# Reshaping a helical minibinder against a HEAT repeat protein

The starting design is a 72-residue minibinder that lays two helices against a HEAT repeat domain-containing protein from Desulfovibrionales.

Target sequence: MHEDDRNRLETSLAMLSDREGLVRQKGRRILEDMGALAVPELSRVLGDSLSKDARWGAAKALGNIGDPAAIPALLDALEDHDADVAWLAAVALNKLGKAAWKPVLHRLVERGVDSVAVRAGVHHILTGQKFGSYEELFATLMQSLEMGELDEAGSMTATEILTRMLNGLWQECRALNTKEEQE

Starting binder sequence: DEERRIRRFFERFEEIMGEFRRLKREMRRYLAEHPESETARELLEFLDRIIGHLYERFRRELERYERRREER

Predicted starting complex, target first:
Amino acid sequence: MHEDDRNRLETSLAMLSDREGLVRQKGRRILEDMGALAVPELSRVLGDSLSKDARWGAAKALGNIGDPAAIPALLDALEDHDADVAWLAAVALNKLGKAAWKPVLHRLVERGVDSVAVRAGVHHILTGQKFGSYEELFATLMQSLEMGELDEAGSMTATEILTRMLNGLWQECRALNTKEEQE
Amino acid sequence: DEERRIRRFFERFEEIMGEFRRLKREMRRYLAEHPESETARELLEFLDRIIGHLYERFRRELERYERRREER
């Protein structure tokens, strides 16, 4: 990272916790314009800042940047104690679409039975998505989430979707290598 | 009712774990012949993380079930 970019990044991150909303908005816009360059530090602010305003701004900026590298931090933020920050994290993950499916399902399997926030967030993340060949399994999962609980059967459904996704990726990996060897 | 629910859970668990063990064996065999495959290595690592969470789920359900039986 260039020294000028680092200085600009540090200054803009500090603006996210300013008392004045217009200053926070300006900092957020600068960070969004920096794009992928800002994602590591925005992710850190989202996870670590004691300022809810800074966490809010980071989640909003990450959602507007749209870089999948933010997915782990956004998933952690589903359990932010500030409801607006958690909601923005879910919105950001929803915007990432298919790129978020595997990590979202993994977090649901990990945390869903124990965390209402994760169940609610995952429901929002998956709303409005087109699942293709997984449509029936996702419909079953979404019904469980809409009832506000993820029981053991629902957790197994999420795991089944992940298994099928892994099978598909594995078959693709083998097929590509086989073609390369035959050439 | 509770015992039927737990039995169905363990049956589903074993079915899914059977698929995971099969995939893991295939991926390991493939990596032995193709150690340079980053994609296969990443898939195996992701599979191992899922297996870990599934075992933890199983352990917690078994402990919950045993505790209820002892309290009655």
């Amino acid at each position: 990272m260039h020294e000028d970019d680092r200085n600009r990044l540090e200054t803009s991150l500090a603006m996210l916790s300013d008392r004045e909303g217009l200053v926070r908005q300006k900092g957020r816009r600068i960070l969004e314009d920096m794009g992928a360059l800002a994602v590591p530090e925005l992710s850190r602010v989202l996870g670590d800042s004691l300022s809810k305003d800074a966490r809010w701004g980071a989640a909003k900026a990450l959602g507007n940047i749209g870089d999948p590298a933010a997915i782990p931090a956004l998933l952690d933020a589903l359990e932010d104690h500030d409801a607006d920050v958690a909601w923005l994290a879910a919105v950001a993950l929803n915007k990432l679409g298919k790129a978020a499916w595997k990590p979202v399902l993994h977090r649901l399997v990990e945390r869903g039975v124990d965390s209402v926030a994760v169940r609610a967030g995952v429901h929002h993340i998956l709303t409005g998505q087109k699942f293709g060949s997984y449509e029936e399994l996702f419909a079953t999962l979404m019904q469980s989430l809409e009832m506000g609980e993820l029981d053991e059967a629902g957790s197994m459904t999420a795991t089944e979707i992940l298994t099928r996704m892994l099978n598909g990726l594995w078959q693709e990996c083998r097929a590509l290598n086989t073609k390369e060897e035959q050439e | 009712d509770e015992e039927r629910r737990i039995r169905r859970f363990f049956e589903r668990f074993e079915e899914i774990m059977g698929e995971f063990r099969r995939l893991k064996r295939e991926m390991r065999r493939y990596l032995a012949e193709h150690p340079e495959s980053e994609t296969a290595r990443e898939l195996l690592e992701f599979l191992d993380r899922i297996i870990g969470h599934l075992y933890e789920r199983f352990r917690r359900e078994l402990e919950r079930y045993e505790r209820r039986r002892e309290e009655r």

Here, residues numbered above 100 belong to the target, and the rest to the binder. Binder helix 1 follows a target helix from M156 past W170 to N177. Helix 2 runs back alongside it, covering L166 and L162 and reaching across to H106 and E110.

All structures and binding effects described here are computed, not measured in a laboratory. Each candidate is made from the best design so far, called the reference, and its substitutions are kept only if it improves on that design.

## Around target W170 and L166

The first candidate is Y30M/F46I. Y30 rests on W170 and R174 and hydrogen-bonds to N177, while F46 lies against K102, H106, L162 and L166. In silico, the pair should lower affinity. No reliable binding arrangement emerges, so the loss of either aromatic ring is only a possible cause.

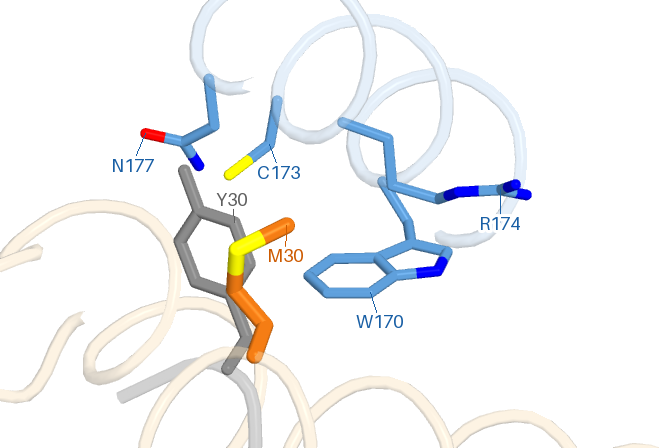
Y30M beside target W170, R174 and N177, with the old side chain gray, the new one orange and target residues blue. Only one of the repeated predictions is pictured each time, with dashes for its possible hydrogen bonds; some don't hold up in repeat predictions, and the text doesn't count them.

A40F enlarges an alanine that grazes W170 and C173. Swapping it in is predicted to leave a weaker binder. Its placement on the target becomes uncertain, perhaps because there is too little room for a ring.

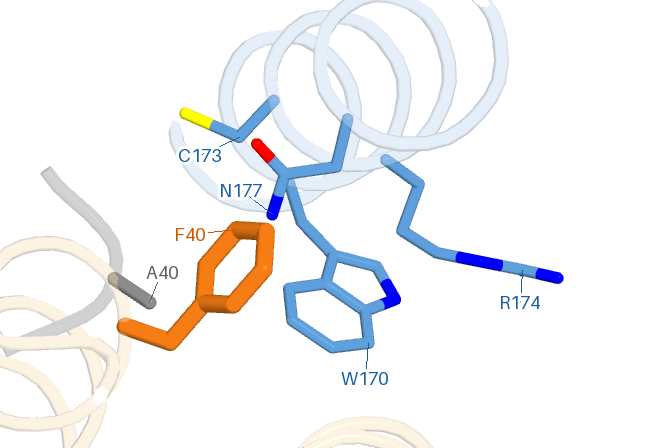
A40F near target W170 and C173.

F13V/M27A changes F13, which skims M156, and M27, which leans on W170. This candidate is a worse binder than the reference in the calculations. It has no dependable pose, and either truncation could remove useful nonpolar packing.

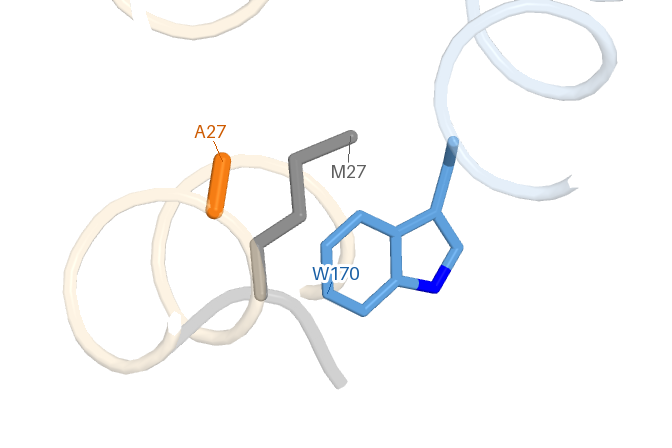
M27A beside target W170.

L43V/F46Y alters the leucine against L169 and W170 and the ring against H106 and L166. Introduce both and the prediction is a decline in binding. The modelled complex is too uncertain to implicate either the shorter valine or the added hydroxyl.

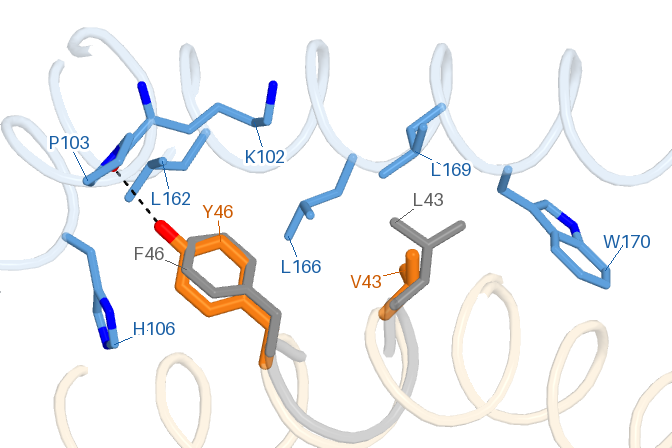
L43V/F46Y among target H106, L166, L169 and W170.

F46N/L47V replaces the same ring and the neighboring leucine, both of which cover L166. Modelled with the target, this candidate seems a weaker binder. No trustworthy pose results, though a polar amide and a shorter side chain would plausibly cover this hydrophobic patch less well.

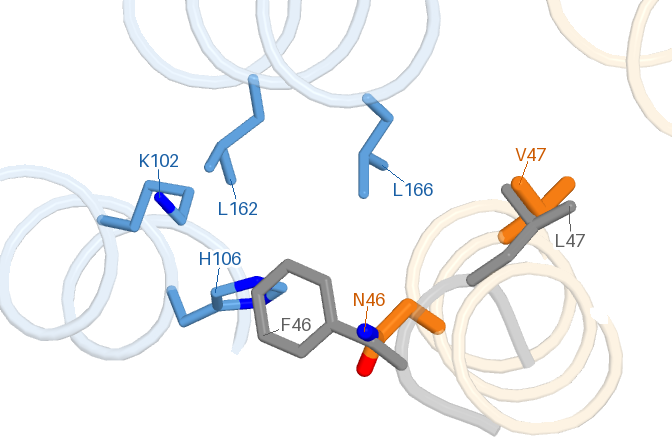
F46N/L47V facing target H106, L162 and L166.

## Along the target helix, from M156 to E181

R12F/R57Q replaces R12, which lies on M156 and forms a salt bridge with E160, and R57, which touches V113. In silico, affinity should stay about the same, so the reference stands. F12 packs against M156 and T159, and Q57 hydrogen-bonds to S155, which may offset the lost salt bridge.

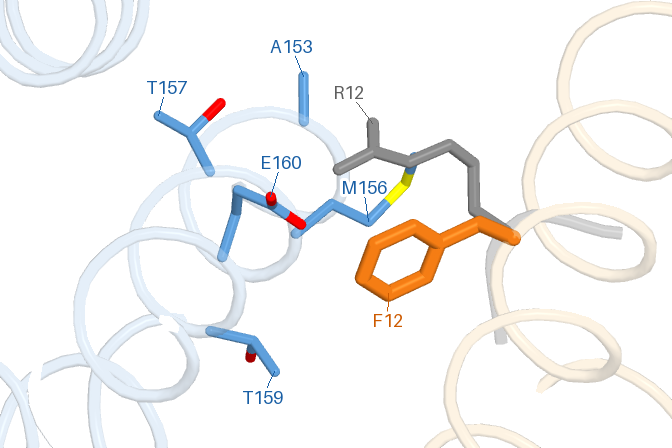
R12F near target M156, T159 and E160.

S37Y/L47Y changes a loop serine that brushes C173 and N177, along with the leucine on L166. Swapping in the tyrosines is expected to weaken binding. The binder cannot be placed reliably, so crowding by the larger rings remains a guess.

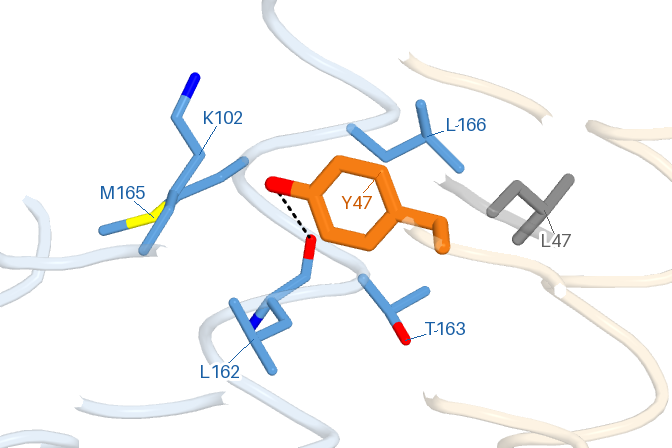
L47Y near target L162, T163 and L166.

H34Q/A40Q replaces the loop histidine that hydrogen-bonds to E181 and the alanine beside W170. The candidate is computed to bind worse than the reference, which is still the starting design. Its contacts are unresolved, but the result agrees with A40F in suggesting limited space at position 40.

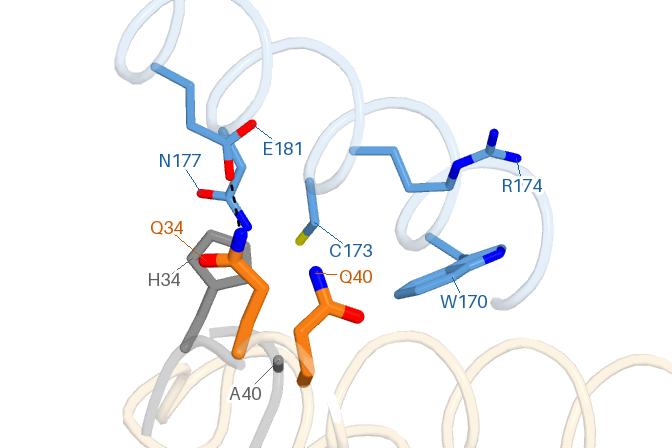
H34Q/A40Q near target W170, C173 and E181.

## The core between target H106, T159 and W170

F46Y/L54A adds a hydroxyl to the ring on K102, H106, L162 and L166, and trims the leucine on M156 and T159. Introduce these and you get a large predicted improvement in binding, making this the new reference.

Y46 keeps H106 and L166, while A54 only grazes V109 and T159. Elsewhere, F13 settles onto M156, and R57 leaves V113 to hydrogen-bond with the backbone of R111. A smaller residue at 54 may let the helices seat better, although neither substitution is tested alone. F46Y also appears in the losing pair with L43V, a reminder that a pair's result need not apply to each member.

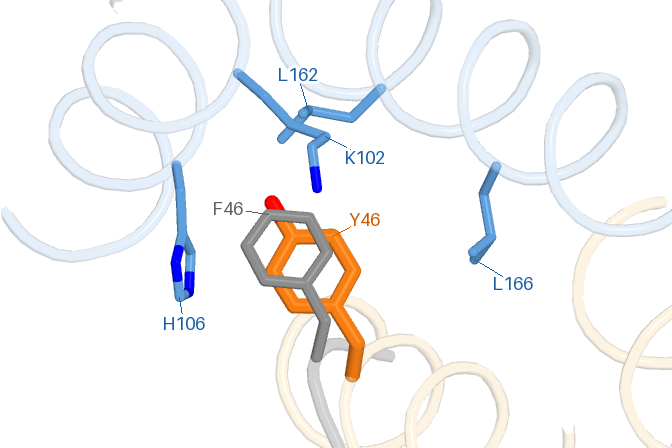
F46Y among target K102, H106, L162 and L166.

M27L puts a branched side chain in place of the methionine on W170. Modelled in the complex, it appears to be a far weaker binder. L27 still touches W170, and L23 and A40 gain packing, but F20 loses T163 and R22 loses its hydrogen bond to N167. Methionine's flexible, unbranched chain may fit the tryptophan in a way leucine cannot copy.

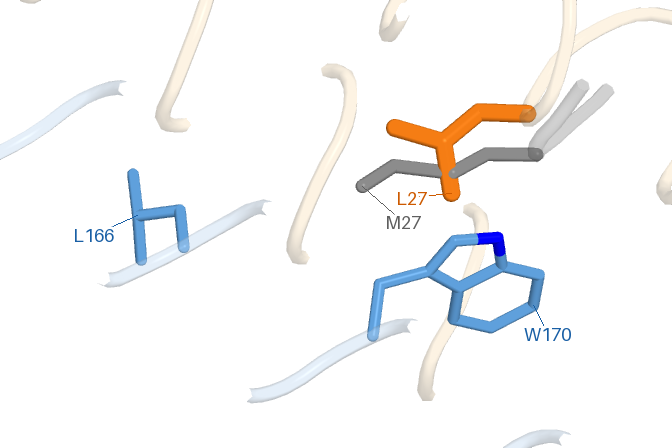
M27L beside target L166 and W170.

F9Y/Y30F adds a hydroxyl to the ring on E152 and M156, and removes one from the ring that lies on W170 and hydrogen-bonds to N177. In silico, the pair should raise affinity, and it becomes the reference. Both rings keep their packing partners. The lost hydrogen bond seems dispensable, but the contacts do not explain the gain.

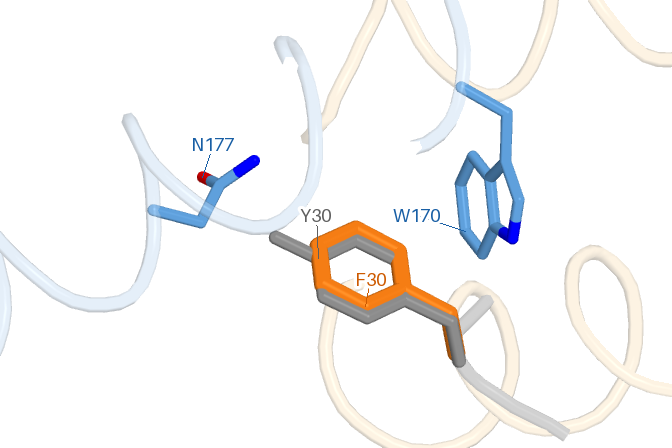
Y30F beside target W170 and N177.

E19Q/M27Q changes a glutamate in glancing contact with T163 and the methionine on W170. Swapping in the glutamines is predicted to leave a much weaker binder. Both keep those partners, and R57 gains a hydrogen bond to S155 while R22 loses its bond to N167. Glutamine resembles methionine in length but is polar, so position 27 may need nonpolar character as well as shape, though E19Q could contribute.

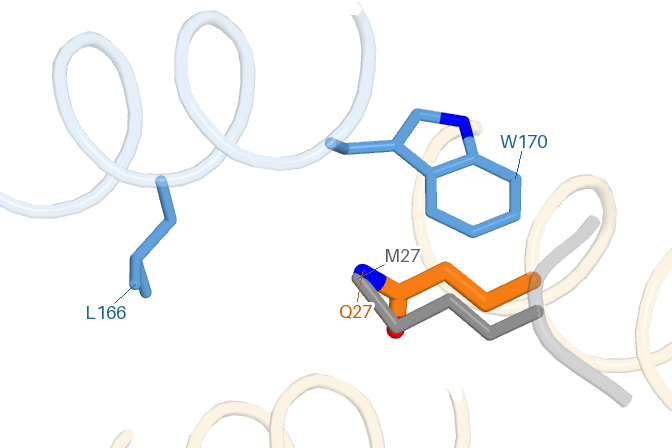
M27Q beside target L166 and W170.

## Target T163 and the acidic edge at E110 and D114

F20M/H53D replaces the ring on T159 and T163 and a histidine that now rests against V109 and E110. The candidate is a better predicted binder than the reference and takes its place. M20 keeps T163, D53 hydrogen-bonds to H106, and R60 bonds to the backbone of E110. These bonds, or a better fit at position 20, may outweigh the like charges of D53 and E110 and the loss of R22's bond to N167.

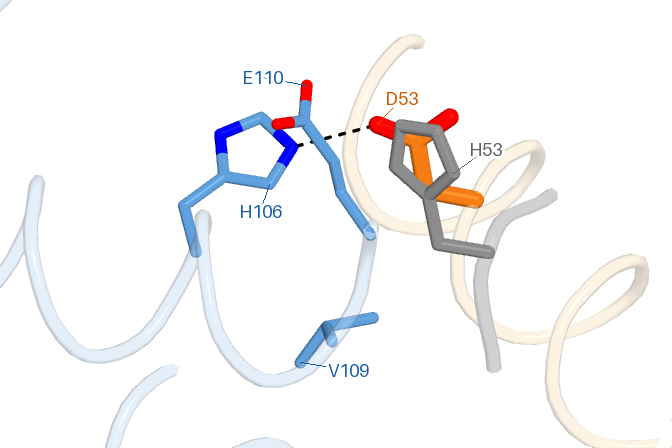
H53D near target H106, V109 and E110.

I16L/R64Q alters the isoleucine on M156 and E160 and the arginine that forms a salt bridge with D114. Introduce both and computed binding hardly shifts, so neither is kept. L16 adds contact with T159, while Q64 finds no lasting partner. The effects may be small or may cancel.

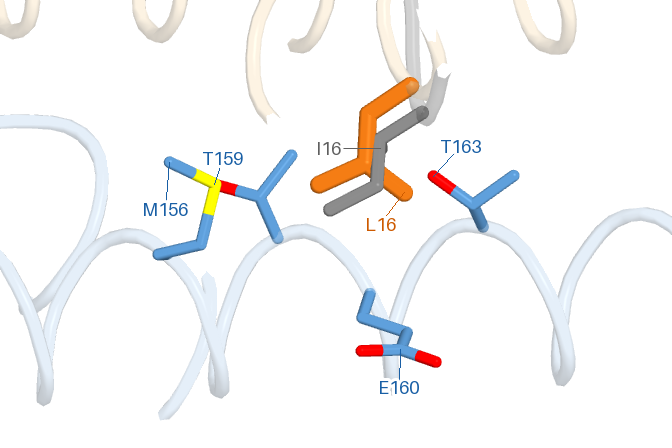
I16L near target M156, T159 and E160.

R64L changes only the arginine paired with D114. Modelled with the target, it seems no different as a binder, and the reference stays. L64 makes no stable contact, and R60 loses its bond to E110. The salt bridge apparently adds little, as is common for charge pairs exposed to water.

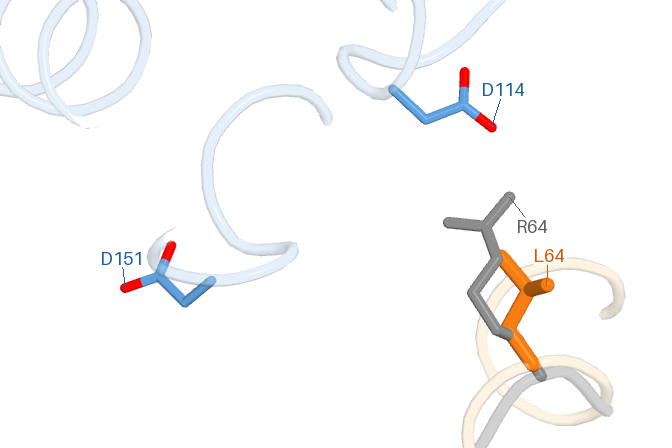
R64L near target D114 and D151.

## The hydrophobic strip from target L162 to W170

L43Q puts an amide where leucine meets L169 and W170. In silico, this should lower affinity sharply. Q43 scarcely reaches either residue, and the distant R57 and R60 lose their bonds to the target backbone, although R60 gains a salt bridge with D114. Together with the L43V pair, this suggests that the site needs leucine's full hydrophobic reach.

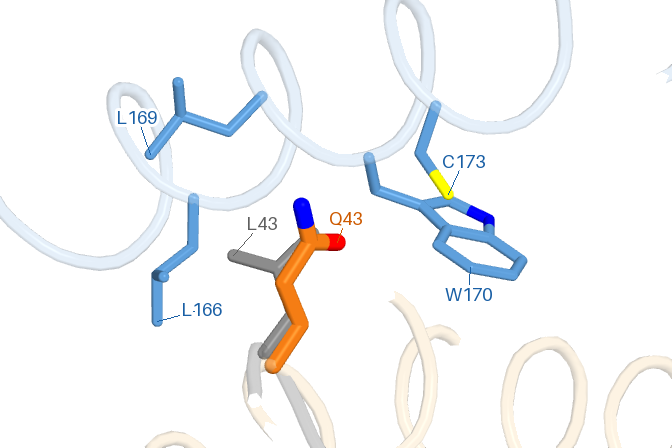
L43Q among target L166, L169, W170 and C173.

F30L/A54M replaces the ring on W170 and N177 and enlarges the alanine that skims V109 and T159. Swapping these in is expected to leave a far weaker binder. L30 keeps the ring's partners and M54 presses on T159, but L43 loses W170. Either the missing ring or renewed bulk at 54 could be responsible.

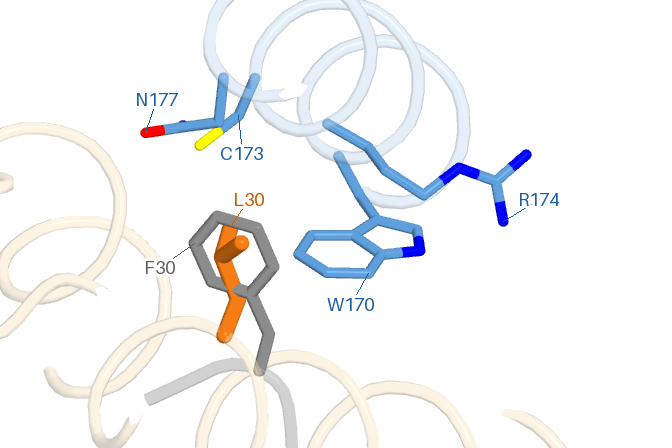
F30L near target W170, R174 and N177.

I50L moves the branch point of a side chain touching H106, L162 and L166. This candidate is predicted to bind better than the reference and is kept. L50 retains H106 and L162, Y46 gains a hydrogen bond to H106, and F30 reaches R174, while R60 loses its bond to E110. Leucine's shape may let its neighbors settle more favorably around H106.

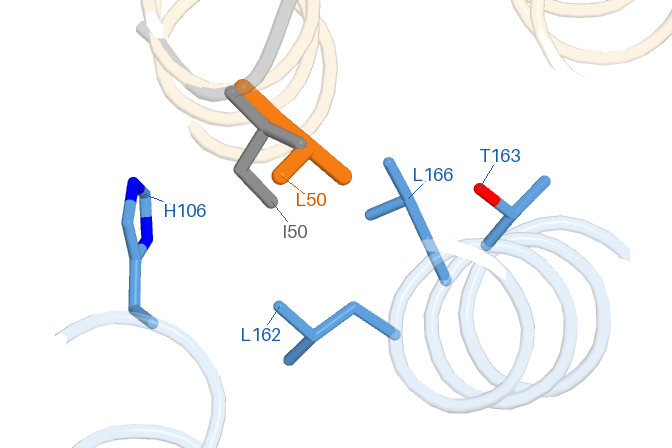
I50L among target H106, L162 and L166.

## The whole interface

The best design overall carries F9Y/F20M/Y30F/F46Y/I50L/H53D/L54A. It is predicted to bind far better than the start, and its interface is modelled with confidence.

Final binder sequence: DEERRIRRYFERFEEIMGEMRRLKREMRRFLAEHPESETARELLEYLDRLIGDAYERFRRELERYERRREER

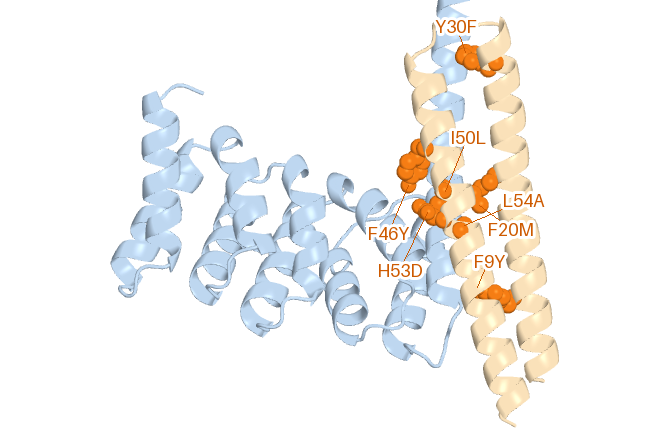
The final complex, with the target pale blue, the binder pale orange and side chains that differ from the start as orange spheres.

The predictions favor closely fitted nonpolar side chains along target L162, L166, L169 and W170. Single substitutions give the clearest evidence: the binder does best with methionine at 27, leucine at 43 and 50, and a small residue at 40. Paired substitutions, with less certainty, support aromatic rings at 30 and 46, leucine at 47 and alanine at 54.

Around that core, the favored design offers hydrogen bonds from Y46 and D53 to target H106, covers target M156 with Y9, R12 and I16, and sets M20 against target T159 and T163. The salt bridges from binder positions 12 and 64 appear replaceable. The predictions argue against polar side chains at 27 or 43, bulk at 40 and probably 54, and treating similar hydrophobic residues as interchangeable beside target W170.